A binder for this EfeO-type cupredoxin-like domain-containing protein has to cover a chemically mixed surface, where strands and loops set greasy side chains beside acidic ones and exposed backbone groups. Covering the greasy parts releases water, but any polar group buried along with them needs a new partner.

The target sequence is MTAAPATASPTVAVTDTPAPTETSAPVTETATPSPTNGGGQSVTIDLVAENVAFDTGTLTVPSGAEVTVSFDNRDSVPHNLAVYETVSADNPVFVGEIFSGPAQMTYTFTAPGEPGIYFFRCDVHPQQMTGDFIVE

The starting binder, an 84-residue minibinder, is QLEERKEALKRRVLEEFGMSEEEYEEYVAEGERYQNYVRTNTPTSSGSYSFIAGAILAMQQTLESGLFEDPENIFEILVRYKRQ

This is the structural model for those sequences.
């Protein structure tokens, strides 16, 4: 289904359905069809930046998913999360707001529909803070 | 020294983007309000205006950090963002 993930609109619950044994968010279904169906698929990732480093070098999501990244910047300097098609960073998939910590931000975006290995980084520290953004 | 570098950054932004000094100061103020909000909340990312303000503030903070990092990477991303 499409219930957009969430939501339908902010509404509300700004979000959507959850229904499952959990209770809130969306979930779940069947559809696979669409692979892209995406509209129904959601994934949440926790990402930490500390000591000018991300806590992981890989992030993995389903193709076309609605991605929510809970980003915890534990440093007092600016960081963001940005995702690009390749390491050249010429073609962005998502560029998150840059902010200093200690603080947290929630980033939301739609993952690419084509599976493959994409690239993520902090735009402030592109040599030290990089990783693979894997779309399956 | 720091003030000179911050003034040079400001002028570079004004020239690159055709931005007036008033517009620049509005972005700085917006960035400070947003950073204060982020410090006590966990906002969901938002529209382009917050990105520009955040990028300008981040460049200033990079100069202020005492780590002597160069804000050039942020500037280049901002140029790309404004280009559309």
């Amino acid at each position: 289904m499409t219930a957009a993930p969430a939501t339908a609109s902010p509404t509300v619950a700004v979000t959507d359905t959850p229904a499952p044994t959990e209770t809130s968010a969306p979930v779940t279904e069947t559809a696979t069809p669409s692979p892209t169906n995406g509209g129904g698929q959601s994934v949440t990732i926790d990402l930490v930046a500390e000591n000018v480093a991300f806590d992981t070098g890989t992030l993995t999501v389903p193709s076309g998913a609605e991605v929510t990244v809970s980003f915890d910047n534990r440093d007092s300097v600016p960081h963001n999360l940005a995702v690009y098609e390749t390491v050249s960073a010429d073609n962005p998939v998502f560029v998150g707001e840059i902010f200093s910590g200690p603080a947290q931000m929630t980033y939301t975006f739609t993952a690419p529909g084509e599976p493959g290995i994409y690239f993520f980084r902090c735009d402030v520290h592109p040599q030290q803070m990089t990783g693979d953004f894997i779309v399956e | 020294q720091l003030e000179e570098r911050k003034e040079a950054l400001k002028r570079r932004v004004l020239e690159e983007f055709g931005m007036s000094e008033e517009e620049y100061e509005e972005y700085v103020a917006e960035g400070e309000r947003y950073q204060n909000y982020v410090r006590t909340n966990t906002p969901t990312s938002s529209g382009s205006y917050s990105f520009i303000a955040g990028a300008i503030l981040a460049m200033q903070q990079t100069l202020e950090s005492g780590l002597f990092e160069d804000p050039e990477n942020i500037f280049e991303i901002l140029v790309r963002y404004k280009r559309q």

Nothing here has been made or tested, so every structure and binding effect is a prediction.

At the start, the binder's second helix lies against target Phe99, Ser100 and Met105, and the following loop pairs its backbone with target Thr106. The third helix covers target Pro78, Val95, Glu97 and Ile98, while the fourth reaches target Asp90, Asp123 and Val124. Each design is compared with the template, the best binder so far.

Briefly, what is the prediction for F51S with I77R? Much weaker binding. In the template, Phe51 of the third helix rests on target Val95 and Glu97, and Ile77 of the fourth on target Asp123. The design has no reliable pose. Shrinking a ring to serine could leave a gap, and arginine could be repelled by target Arg121, but the two effects cannot be separated.

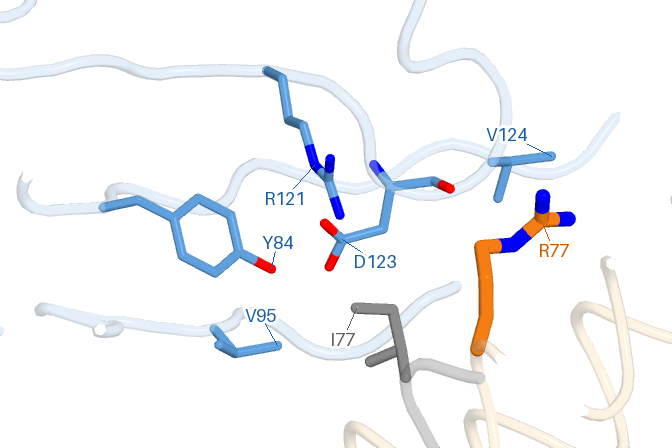
I77R overlaid on the template's pose near target Val95, Arg121 and Asp123, with the old side chain gray, the new one orange and target residues blue. Here and below, any dashes link polar atoms that lie close in one sampled model; the text goes by what most predictions agree on, which may be fewer bonds.

What is E69K likely to do to binding? Likely diminish it greatly. Binder Glu69, in a loop, only grazes target His125, and with lysine there the binder cannot be placed with confidence. Charge reversal may matter, but so light a contact does not explain the loss.

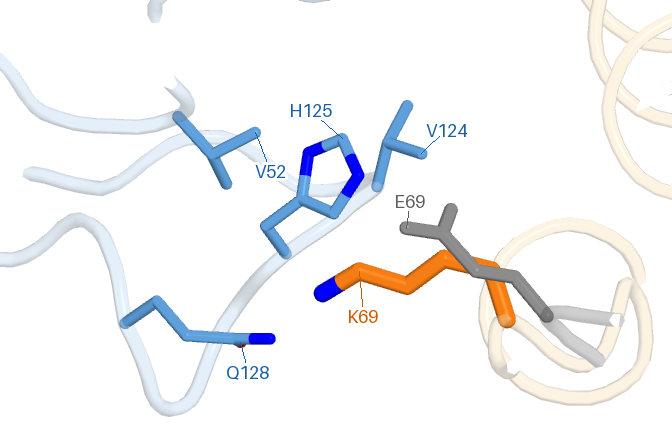
E69K overlaid on the template's pose near target Val52, Val124 and His125.

Would the S45Q design be preferred over the template? No, they are predicted to bind about equally. Binder Ser45, in the loop after the second helix, touches target Glu97 and Tyr107 and pairs with the Thr106 backbone. Glutamine keeps these contacts, reaches Phe94 and Gly96, and hydrogen-bonds to the backbone of Val95 and Glu97. The new bonds may only repay the cost of taking an amide out of water.

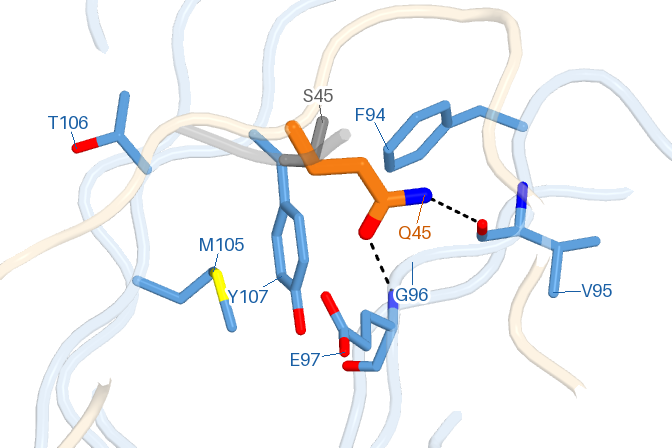
S45Q beside target Phe94, Val95, Gly96, Glu97 and Tyr107.

Would the R39F design bind less well than the template? Yes, far less well in the prediction. Arg39, on the binder's second helix, just brushes target Pro102 and Ala103, and the phenylalanine version finds no dependable pose. A rigid, greasy ring may suit this rim poorly, though the contacts leave the cause open.

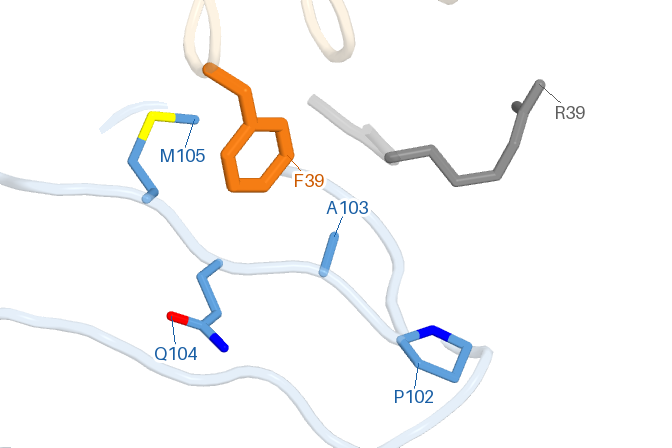
R39F overlaid on the template's pose near target Pro102, Ala103 and Gln104.

In short, how does N73H affect predicted binding? Hardly at all. Asn73, on the binder's fourth helix, skims target Asp123, Val124 and Pro126. Histidine settles against Val124 and Pro126 and hydrogen-bonds to the Val124 backbone. A compact polar ring seems to fit without adding an advantage, so the template stays.

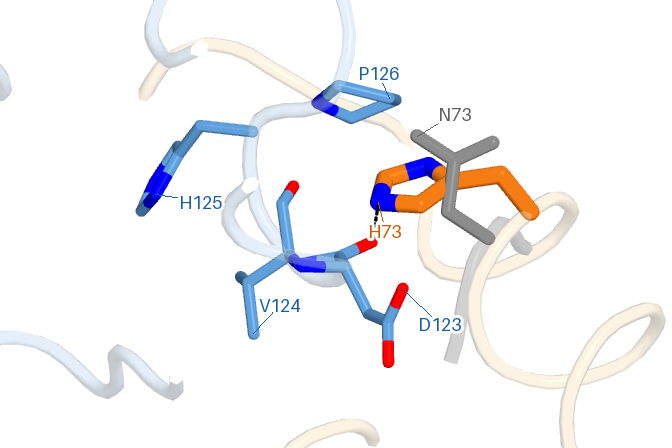
N73H beside target Asp123, Val124, His125 and Pro126.

What is Y34R likely to do to binding? Likely enhance it greatly. Tyr34, on the binder's second helix, leans on target Met105, whereas arginine forms a salt bridge with target Glu97. Binder Ser45 and Asn73 also gain hydrogen bonds to the backbone of target Glu97 and Val124, respectively, while Gln35 and Pro43 lose some packing. Pairing the acid with a positive charge is apparently worth more than covering the methionine. This design becomes the template.

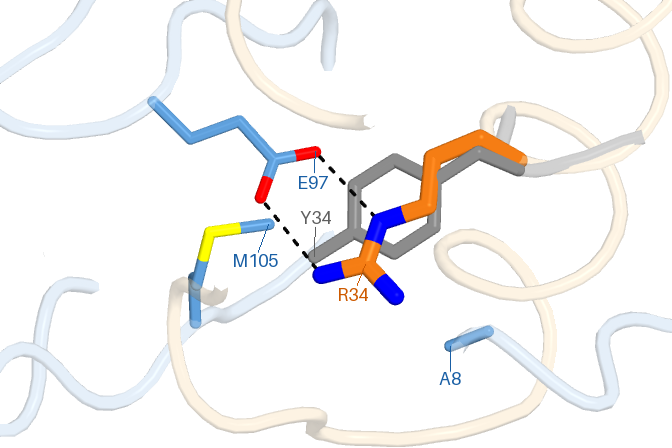
Y34R near target Glu97 and Met105, with the old binder overlaid on the new pose.

Would the Y49K design be favored over this template? No, neither is predicted to bind better. Position 49, on the binder's third helix, makes no lasting contact with the target as tyrosine or lysine, which probably explains the tolerance.

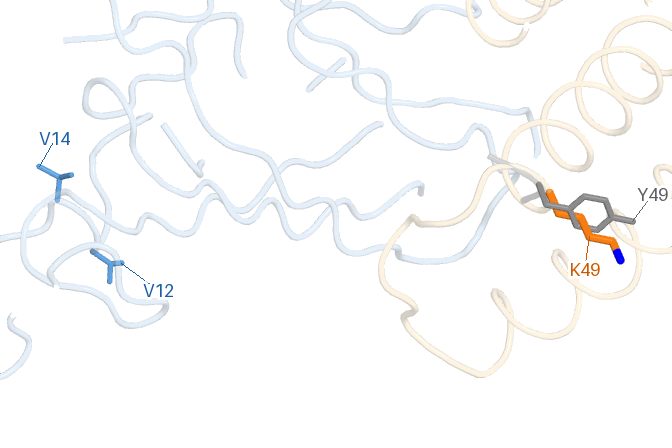
Y49K with target Val12 and Val14.

Would Y49M with Y81A bind less well than the template? Yes, according to the prediction. Neither binder position, on the third and fourth helices, holds the target before or after. Elsewhere some contacts form, but the Ser45 and Asn73 hydrogen bonds gained with Arg34 disappear. An indirect effect on the binder's shape is possible, and neither change can be singled out.

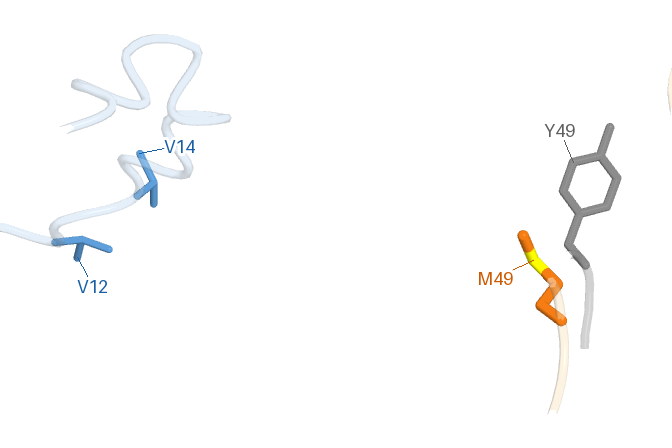
Y49M with target Val12 and Val14.

Briefly, what is expected of S46I with I74E? A large loss of binding. Ser46, in a binder loop, lightly touches target Glu97, and Ile74, on the fourth helix, sits against target Val124. No trustworthy pose emerges. An acid facing a valine is a plausible liability, as is a greasy group beside Glu97, so either could be responsible.

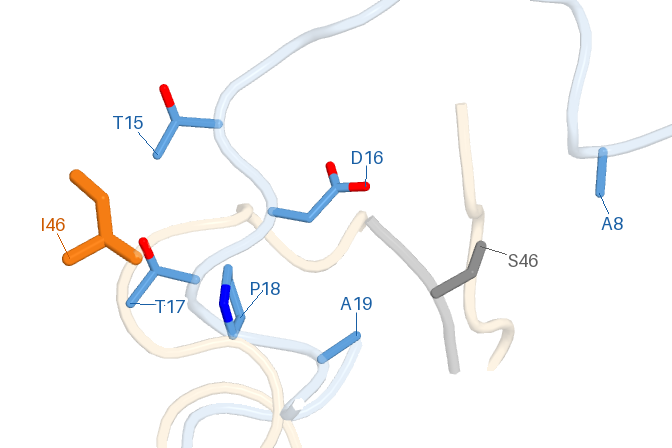
S46I overlaid on the template's pose, with target Ala8 and the stretch from Thr15 to Ala19.

What is F51M likely to do to binding? Likely diminish it. The binder's Phe51 ring spans target Val95, Gly96 and Glu97. Methionine keeps the latter pair but loses Val95, and binder Asn73 loses its hydrogen bond. In this template, a slim, flexible chain seems to cover the patch less well than a flat ring.

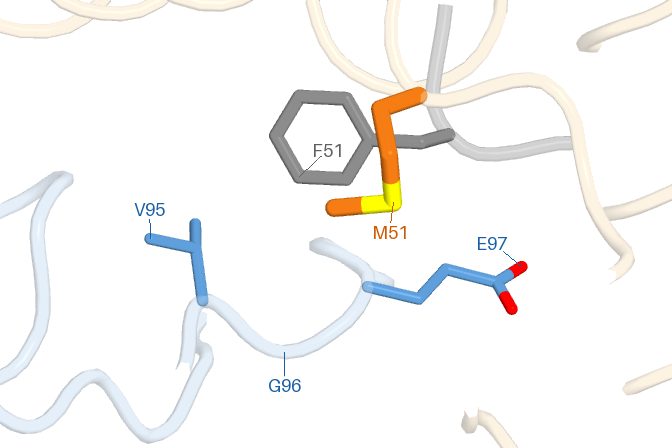
F51M beside target Val95, Gly96 and Glu97.

Would the R33A design be preferred over the template? No, the template is predicted to bind better. Position 33, on the binder's second helix, has no persistent target contact in either form. Binder Phe51 slips off target Gly96 while other contacts appear, which gives no clear explanation. Arg33 might help through long-range attraction to the acidic target.

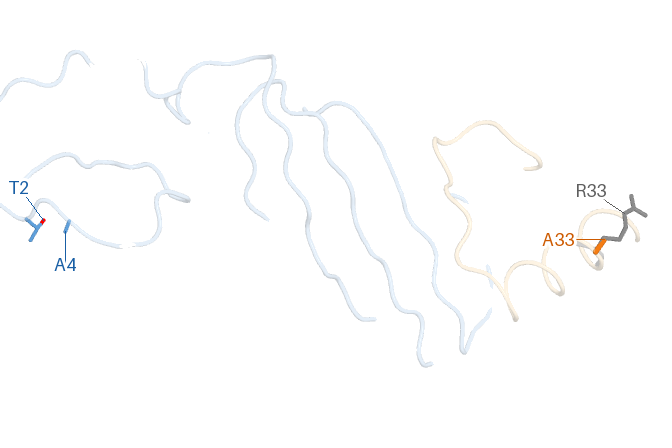
R33A with target Thr2 and Ala4.

Would the I77N design bind less well than the template? Yes, it is modelled as much weaker. Binder Ile77 fits against target Asp123, but asparagine only grazes Asp123 and Arg121, and binder Asn73 loses its bond to target Val124. Despite the charged neighbors, this spot appears to reward nonpolar packing.

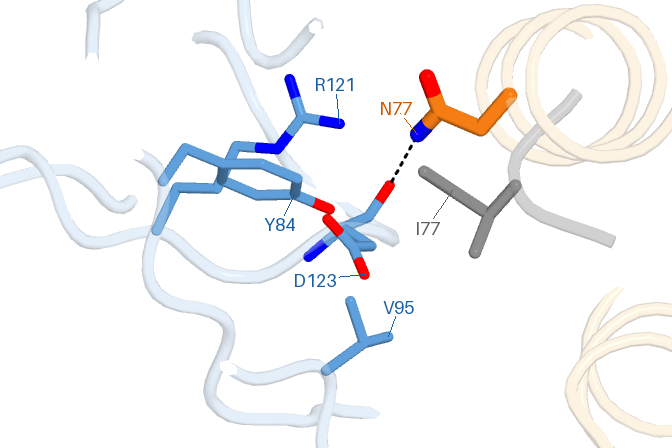
I77N near target Val95, Arg121 and Asp123.

What do T44L and I74W together do to predicted binding? They impair it badly. Thr44, in the binder's loop, skirts target Met105, Thr106 and Thr108, while Ile74 meets target Val124. The design cannot be positioned reliably. Tryptophan may be too bulky, or leucine may disturb the loop's backbone pairing.

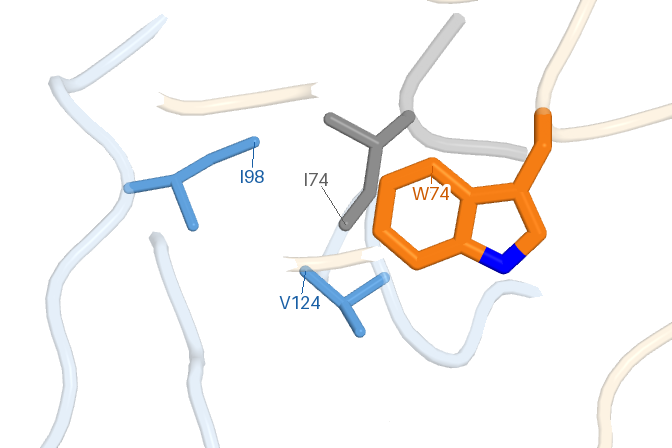
I74W near target Ile98 and Val124.

What is I74Q likely to do to binding? Likely weaken it. Glutamine keeps the contact that binder Ile74 makes with target Val124 and adds a hydrogen bond to its backbone, but the whole binder shifts. The extra bond and new packing elsewhere apparently do not make up for replacing a snug hydrocarbon side chain.

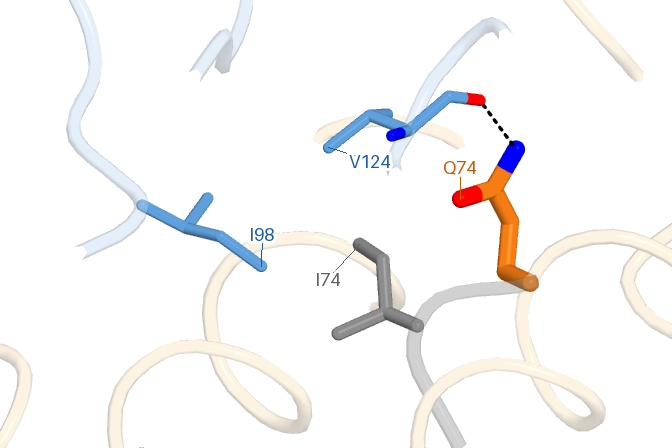
I74Q near target Ile98 and Val124.

Would R33E with R34Y be preferred over the template? No, the template is predicted to bind far better. Binder position 33 still has no stable contact. Tyr34 touches target Met105 and Glu97 and hydrogen-bonds to the latter, but the salt bridge is gone, as are the accompanying Ser45 and Asn73 bonds. Tyr34 alone recreates the much weaker starting binder, so any added cost from Glu33 is unknown.

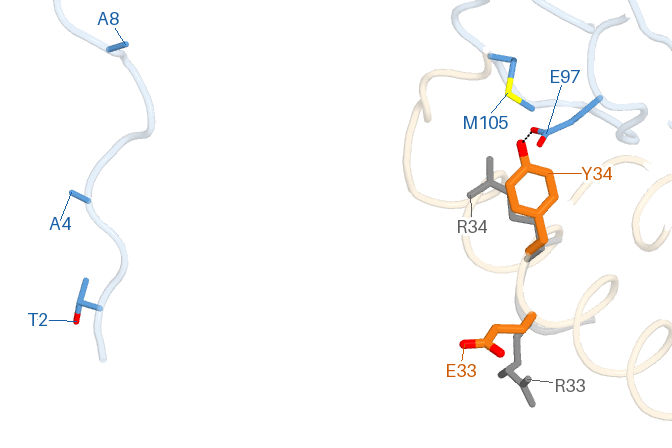
R34Y and R33E with target Thr2, Ala4, Glu97 and Met105.

Would S45Q with I77V bind less well than the template? No, it is predicted to bind better. Binder Gln45 gives up serine's packing against target Met105 and Tyr107, but lies along Phe94, Gly96 and Glu97 and adds a hydrogen bond to the Val95 backbone. It keeps the backbone bonds to Glu97 and Thr106. Binder Val77 preserves the contact with target Asp123 using a smaller nonpolar group. S45Q was neutral on the starting binder, so the gain could come from valine, from glutamine in its new setting, or from both. Both changes enter the template.

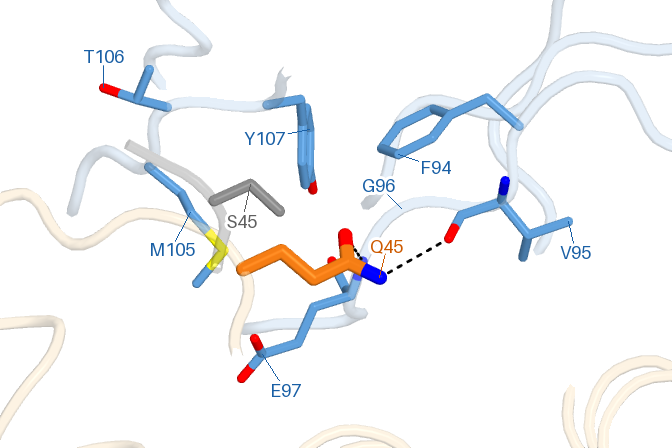
S45Q beside target Phe94, Val95, Gly96, Glu97, Met105 and Tyr107.

Briefly, what does F51M do to predicted binding in this template? Very little. Methionine retains only target Glu97, losing Val95 and Gly96. Binder Ser46 gains hydrogen bonds to Glu97, while binder Gln35 and Gln61 lose theirs to target Ser100. The ring may matter less now that Gln45 covers the same stretch, but Phe51 stays.

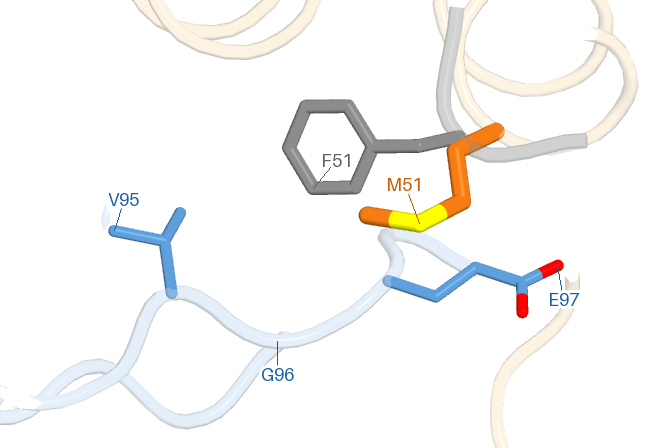
F51M beside target Val95, Gly96 and Glu97.

What is N73Q likely to do to binding? Likely diminish it sharply. Binder Asn73 hydrogen-bonds to the target's Val124 backbone and touches Pro126, whereas glutamine keeps only the Pro126 contact. An extra methylene probably carries the amide out of position. Histidine, tolerated earlier, could make that bond.

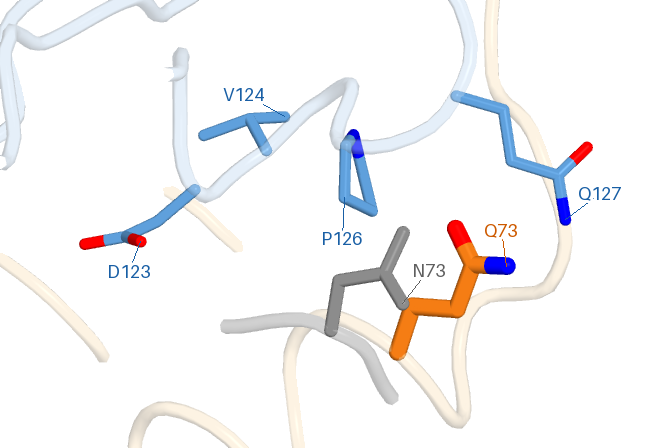
N73Q near target Asp123, Val124 and Pro126.

Would the S46P design be preferred over the template? No, the template is expected to bind much better. Binder Ser46 scarcely meets target Glu97, and proline instead contacts Val95. The binder shifts, gaining contacts around target Val124 and His125 but pulling its Gln35 and Val38 away from target Ser100 and Phe99. Proline's constrained backbone plausibly reshapes the loop.

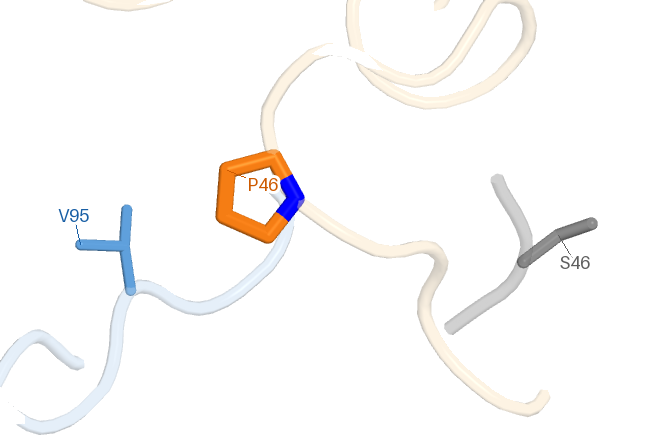
S46P near target Val95, with the old binder overlaid on the new pose.

The best design overall carries Y34R, S45Q and I77V. It has a confidently modelled interface and is predicted to bind far better than the starting binder.

Its sequence is QLEERKEALKRRVLEEFGMSEEEYEEYVAEGERRQNYVRTNTPTQSGSYSFIAGAILAMQQTLESGLFEDPENIFEVLVRYKRQ

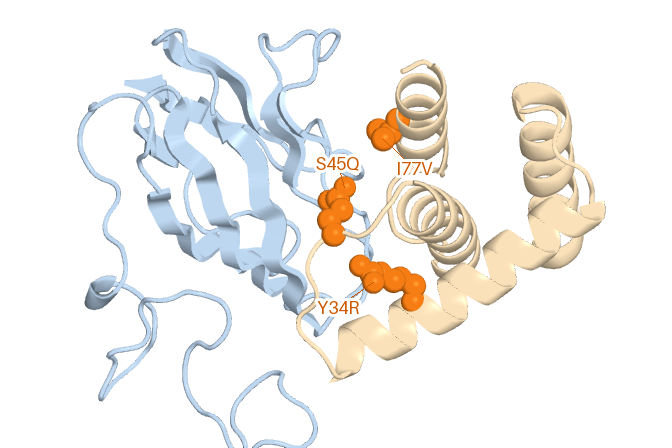
The final complex, with the target pale blue, the binder pale orange and the side chains of Y34R, S45Q and I77V as orange spheres.

For this target, the predictions most clearly favor arginine at binder position 34, paired with target Glu97. They favor a loop whose backbone pairs with target Thr106, with Gln45 reaching the backbone of Val95 and Glu97, although its separate benefit is unproven. Position 73 suits a compact polar side chain able to bond to the target's Val124 backbone. Binder Gln35 and Gln61 also bond to target Ser100, but neither was varied.

Around these polar links, the predictions favor modest nonpolar side chains: isoleucine at binder position 74 against target Val124, and valine or isoleucine at 77 against target Asp123. Phenylalanine is the safer choice at 51, over target Val95 to Glu97, since methionine matches it in only one setting. Binder Val38 and Ala58, also unvaried, cover target Phe99 and Met105, and Pro78 and Ile98, respectively.

The predictions argue against polar replacements at binder positions 74 and 77, glutamine at 73 and proline at 46. They also favor keeping binder Arg33, Arg39 and Glu69, where the tested replacements weaken modelled binding even though those residues make little or no contact with the target.